Q: What surface does this minibinder cover on its target, a bacterial 8-oxo-dGTP diphosphatase?

Target: MPPLIVTAAIIEEQGRFLVTRRPDDCRHAGLWEFPGGKLEDGEAPEQALIRELREELDLDIEVAGIVDVLHHRYDWGAILLLAYRARILGGRIRHLGVAEHRWVRPDEMLALPFLPADAPLVRKLAGT

Starting binder: MTEKEYEKEKAILLKEIAELKKKNPEEGIIWPLKKVVKAAPYSSAKPEIFLKAIKKFIKDFDAQ

A: It covers a largely hydrophobic face of the target's strands, including I5, V69, L70, H71, L80 and L82, along with R73 and the loop residue P3. All structures and outcomes here are computed, not measured, so real binding may differ.

Q: How does I29->Y fare?

A: It ranks worse than the start, which remains the current lead. I29, in the binder's second helix, rests against target P3 and H71. With tyrosine the binder cannot be placed reliably, so a poor fit for the larger ring is only a guess.

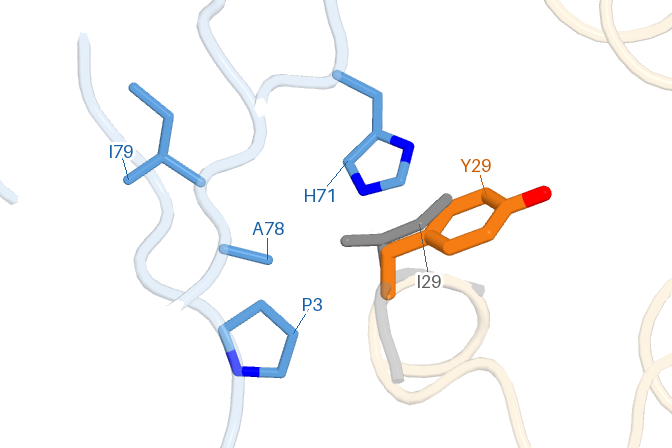
I29->Y laid onto the earlier pose, with the old side chain gray, the new one orange and target P3, H71, A78 and I79 blue. Only one of the repeated predictions is pictured each time, with dashes for its possible hydrogen bonds; the description keeps to bonds found in a majority of the models.

Q: What about G28->P + A45->S + D62->K?

A: Predicted affinity increases greatly, and this becomes the current lead. In a binder loop, A45 has no stable contact, whereas S45 hydrogen-bonds to target E46 and the V63 backbone and packs against A64. In another loop, P28 settles onto target P3, which glycine only grazes. Position 62, in the third helix, makes no lasting contact either way. Both loop mutations plausibly help, but the trial cannot separate the three.

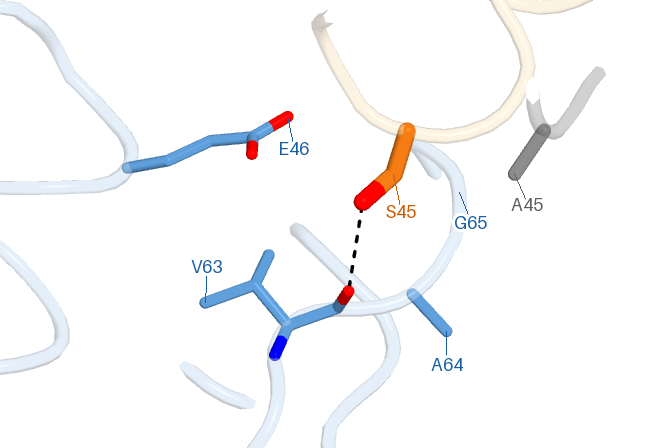
A45->S with target E46, V63, A64 and G65, the old binder laid onto the new pose.

Q: And F57->Y?

A: It scores above the current lead and is carried forward. This third-helix ring keeps its packing on target V69, L70, H71 and L80, and tyrosine adds a hydrogen bond to H71. That bond probably explains the gain, which comes even though binder P28 slips off target P3.

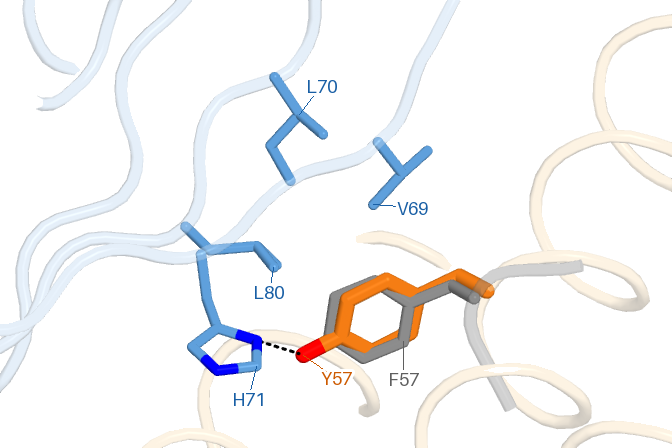
F57->Y beside target V69, L70, H71 and L80.

Q: What does I49->E do?

A: Computed binding goes up, and the mutation joins the current lead. I49, in the third helix, only brushes target I66, while glutamate forms a salt bridge with target R85. An underused hydrophobic group thus gives way to a complementary charge. Binder S45 also gains a bond to the target G65 backbone and binder A53 meets target I66, though binder K46 now lies near the similarly charged R85.

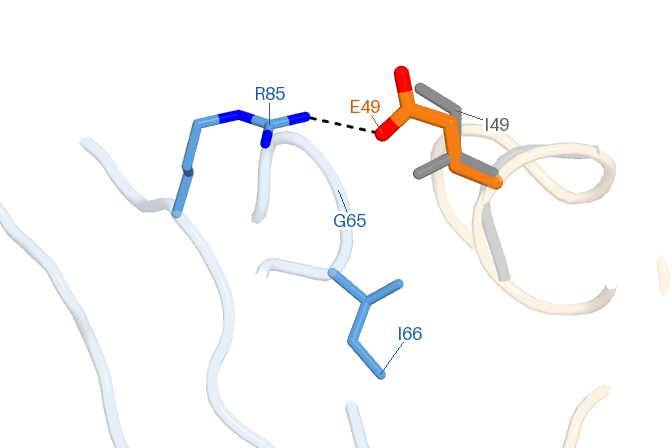
I49->E beside target G65, I66 and R85.

Q: How about K35->N?

A: Predicted affinity decreases. K35, in the second helix, lies against target I5 and forms a salt bridge with D41. Asparagine is shorter and neutral, hardly reaches I5 and loses the bridge, suggesting that lysine's length and charge are useful here.

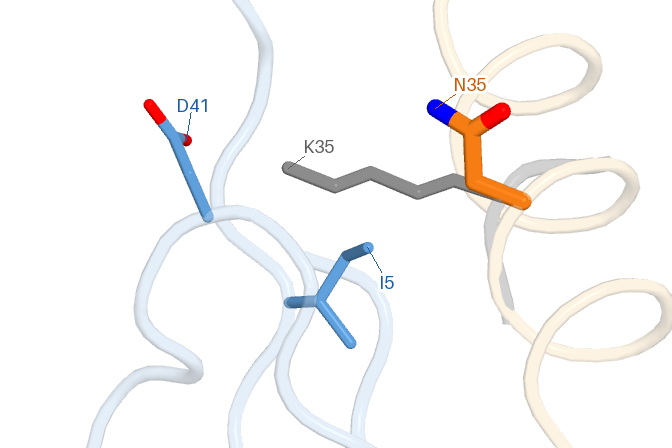
K35->N beside target I5 and D41.

Q: Where does I54->F land?

A: It scores below the current lead. Isoleucine in the third helix skims target V69, whereas phenylalanine packs on V69 and L82. However, binder F50 loses target I66, so the ring may gain its contacts at a neighbor's expense.

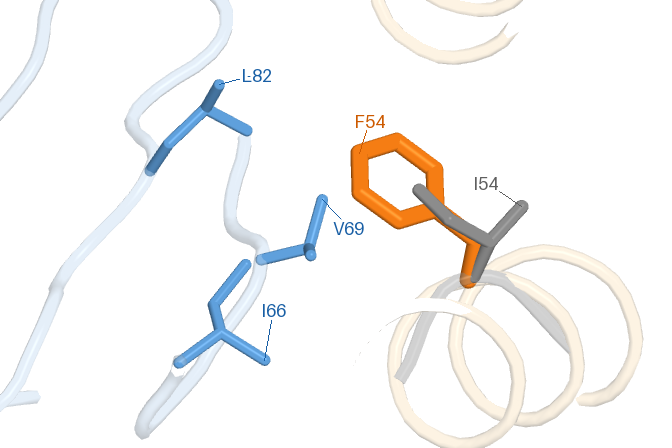
I54->F beside target I66, V69 and L82.

Q: What happens with I29->K?

A: It ranks worse. In the current lead, I29 touches target H71, I79 and L80; lysine keeps only H71. Binder E27 loses its salt bridge to target R73, and binder L33 and S45 also lose contacts, despite new packing by binder W31 and I54. A compact hydrophobic group seems to suit this spot better than lysine or tyrosine.

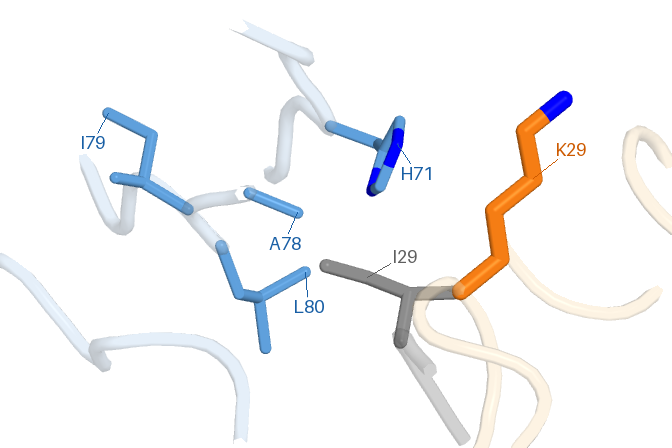
I29->K beside target H71, A78, I79 and L80.

Q: And S45->T + F50->W + A53->M?

A: Computed binding goes down sharply. T45 keeps a hydrogen bond to target E46 but loses serine's hold on V63, A64 and G65. In the third helix, both larger residues retain target I66, with W50 adding a bond to target Y84 and M53 reaching target V67 and D68. Binder Y57 loses target L70. The losses may outweigh the additions, but no single mutation can be blamed.

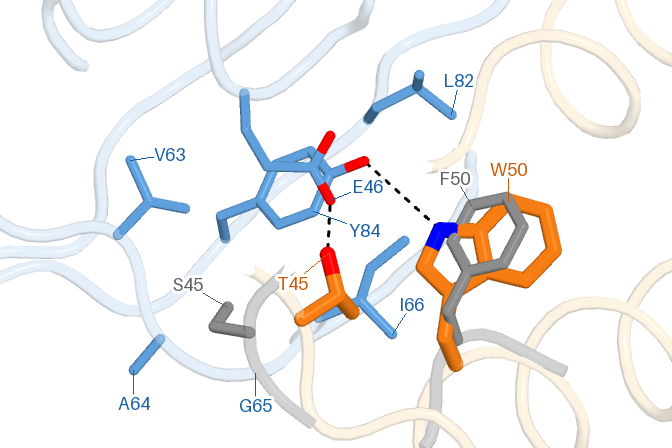
S45->T + F50->W with target E46, V63, A64, G65, I66, L82 and Y84.

Q: What comes of A40->R?

A: It scores far below the current lead. The loop alanine lightly touches target P45. Arginine forms a salt bridge with target E46, but binder S45 loses its bonds to target E46 and G65, gaining one to the A64 backbone. The arginine appears to compete with serine for the same partner.

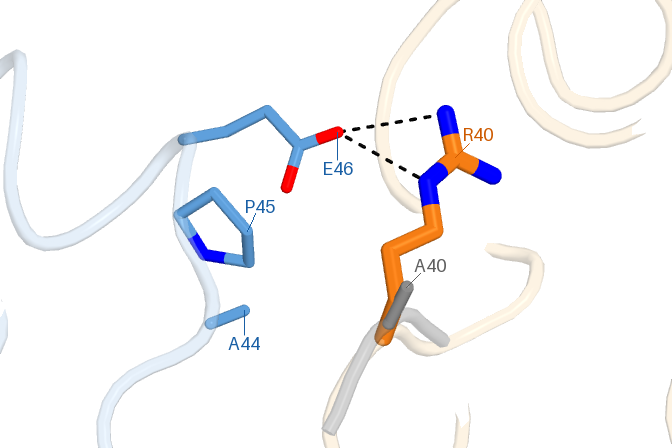
A40->R beside target A44, P45 and E46.

Q: How does V36->R compare?

A: Predicted affinity decreases steeply. V36, in the second helix, sits on target I5 and L82. The variant has no dependable binding geometry, perhaps because a long, charged side chain is hard to bury on that hydrophobic patch.

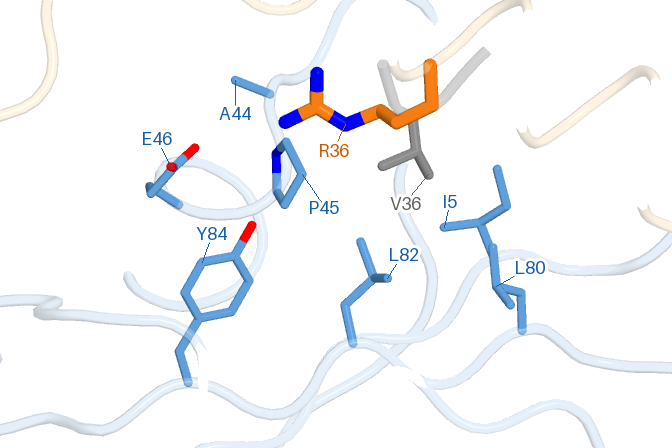
V36->R with target I5, A44, P45, E46, L80, L82 and Y84.

Q: What about P32->V + A39->Y + S45->F?

A: It ranks far worse. In the current lead's second helix, P32 covers target P3, I5 and L80, and A39 grazes the target loop from E43 to P45. Phenylalanine also removes the hydroxyl of binder S45. Crowding or lost hydrogen bonds could be responsible, but the variant's placement is too uncertain to tell.

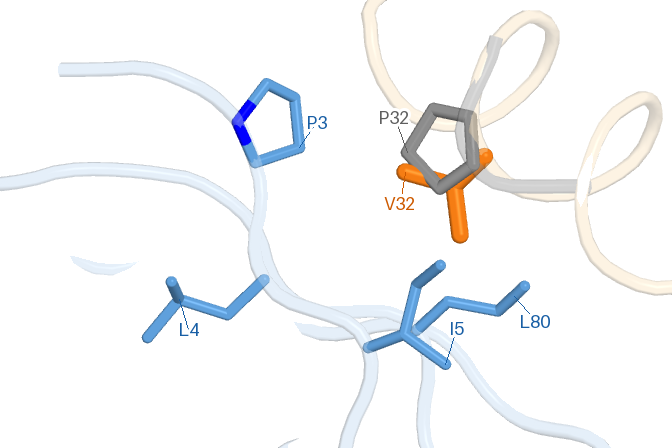
P32->V laid onto the earlier pose, with target P3, L4, I5 and L80.

Q: And Y57->N?

A: Computed binding goes down a long way. Asparagine touches target V69 and hydrogen-bonds to its backbone, but gives up L70, H71 and L80. A small polar group apparently cannot replace the ring's broad coverage.

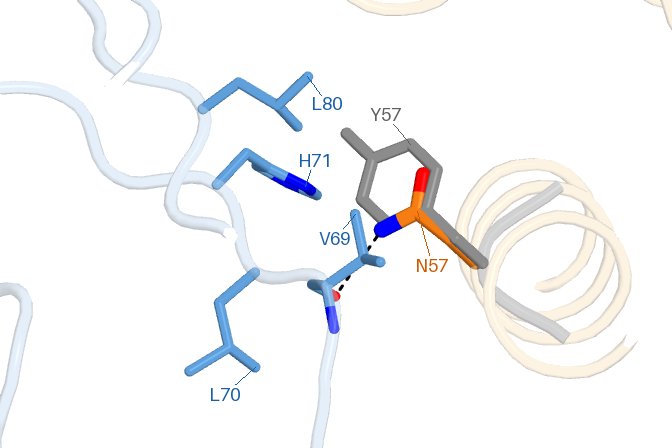
Y57->N beside target V69, L70, H71 and L80.

Q: What does Y57->A give?

A: It scores far below the current lead. Alanine keeps none of tyrosine's target contacts, and the binder takes a different pose, which suggests that the ring helps position it.

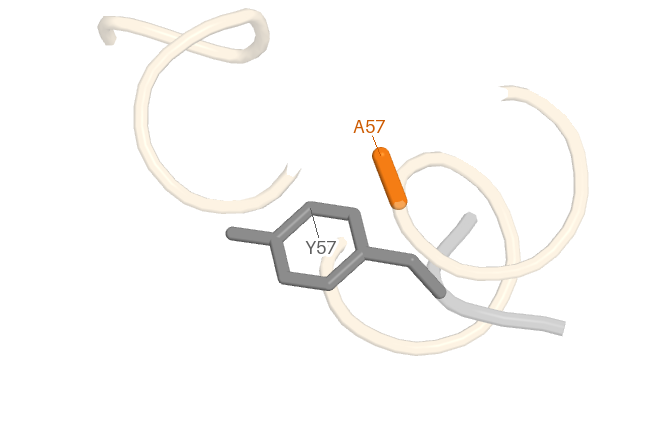
Y57->A, the old binder laid onto the new pose, with no target residue close enough to draw.

Q: How does A40->Y + K46->L + Q64->K fare?

A: Predicted affinity decreases greatly. With these loop mutations the binder sits differently, and Y40 meets target P3 instead of P45. L46 removes the like charge near target R85 but also the packing on G65, and K64 loses glutamine's faint touch on target H71. The individual effects cannot be untangled.

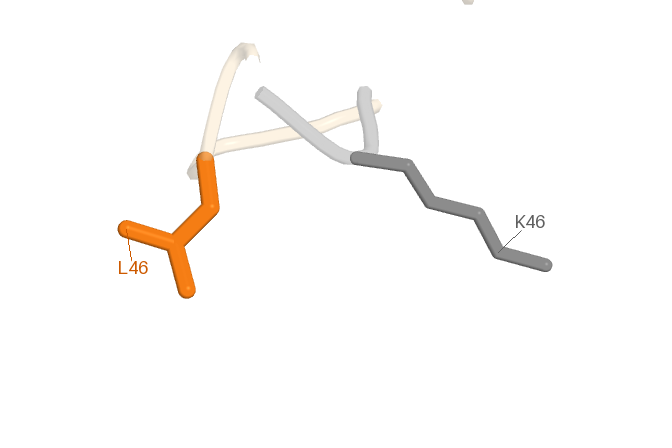
K46->L, the old binder laid onto the new pose, with no target residue near enough to show.

Q: What about V36->E + A39->E + Y57->F?

A: It ranks far worse. E36 still touches target I5 and L82 and adds P45, but puts a charge among hydrophobic groups. E39 has no stable contact, and F57 lacks the bond to target H71. Binder P32 and L33 lose target L80, and binder K35 loses its packing on target I5. The earlier comparison at position 57 suggests that phenylalanine accounts for some of the drop.

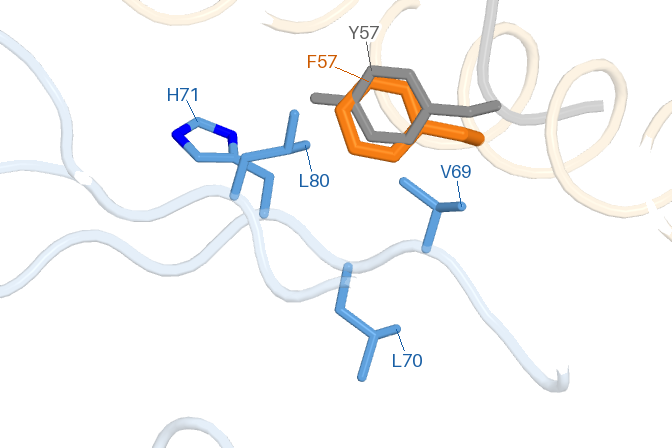
Y57->F beside target V69, L70, H71 and L80.

Q: And L33->I + A40->L + F50->D?

A: Computed binding goes down. In an altered pose, second-helix position 33 trades target L80 for I5, and position 40 moves from target P45 to I66. Position 50 leaves I66 for packing and a backbone hydrogen bond at target V69, close to the negative D68. Repulsion between the aspartates may contribute, though it is not isolated.

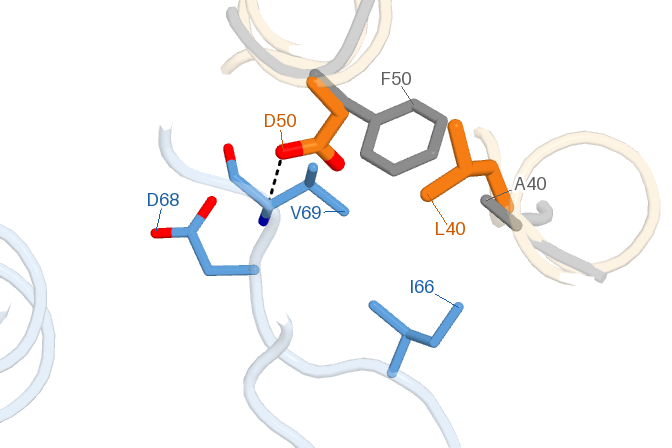
A40->L + F50->D with target I66, D68 and V69, the old binder laid onto the new pose.

Q: Where does A39->G land?

A: It scores far below the current lead. Alanine only skims target E43, A44 and P45, yet glycine leaves the binder without a trustworthy placement. The contacts do not explain this; glycine's flexibility may weaken the second helix.

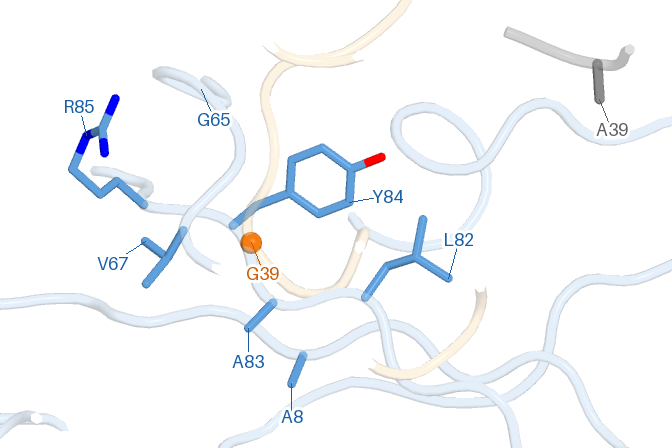
A39->G laid onto the earlier pose, with target A8, G65, V67, L82, A83, Y84 and R85.

Q: What happens with E27->P?

A: Predicted affinity decreases sharply. The loop glutamate pairs with target R73, while proline finds no steady partner. Binder I29 also loses target L80, and binder Y57 loses its packing on target H71. Both the missing charge and a constrained backbone could matter.

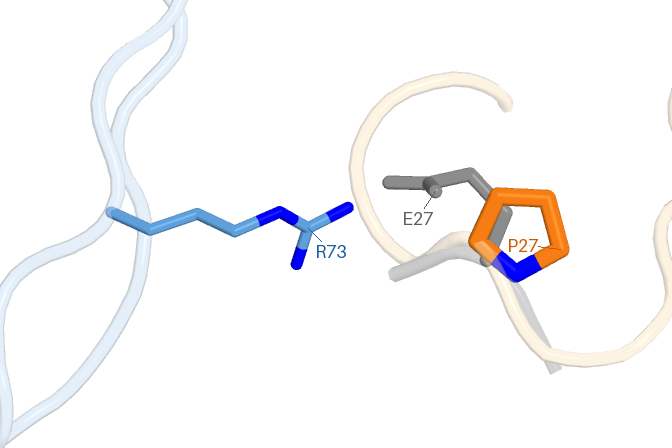
E27->P beside target R73.

Q: How about Y57->R?

A: It ranks worse. Arginine packs against target V69 and bonds to its backbone but misses L70, H71 and L80, again pointing to the ring's value. Its contacts resemble asparagine's and do not explain why the drop is smaller.

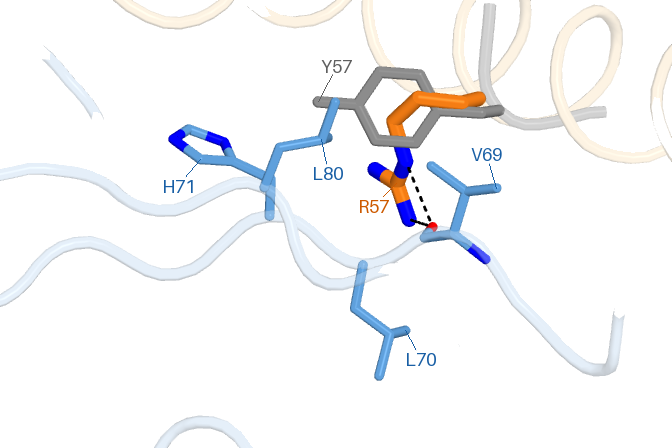
Y57->R beside target V69, L70, H71 and L80.

Q: Which design is best overall?

A: The one carrying G28->P + A45->S + I49->E + F57->Y + D62->K, which ranks far better than the start and has a confidently predicted interface.

Its sequence: MTEKEYEKEKAILLKEIAELKKKNPEEPIIWPLKKVVKAAPYSSSKPEEFLKAIKKYIKDFKAQ

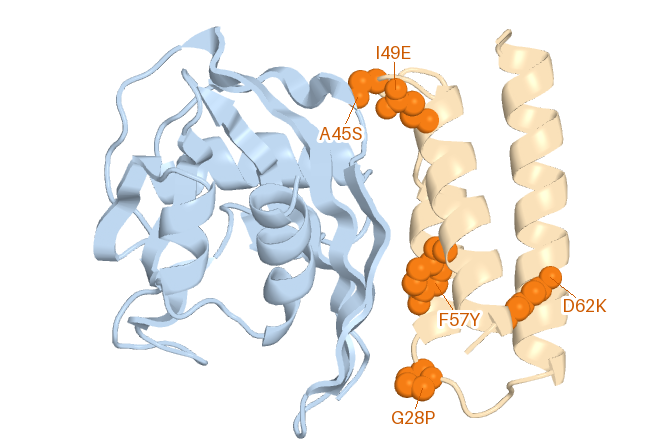
The whole final complex, with the target pale blue, the binder pale orange and side chains that differ from the start as orange spheres.

Q: What does this target want from a binder?

A: The predictions favor compact hydrophobic side chains at binder I29, P32, L33 and V36 over the target's strands, with binder F50 and A53 on target I66. At position 57 they favor tyrosine, which combines broad packing with a hydrogen bond to target H71. Around that core, the best design has a small hydrogen-bonding residue, S45, and salt bridges from binder E27, K35 and E49 to target R73, D41 and R85, respectively.

They disfavor charge at binder positions 29 and 36, aromatic rings at 29 and 54, proline at 27, asparagine at 35, glycine at 39, arginine at 40 and loss of the ring at 57. Added contacts tend to rank worse when they displace the existing core packing or the hydrogen bonds of S45.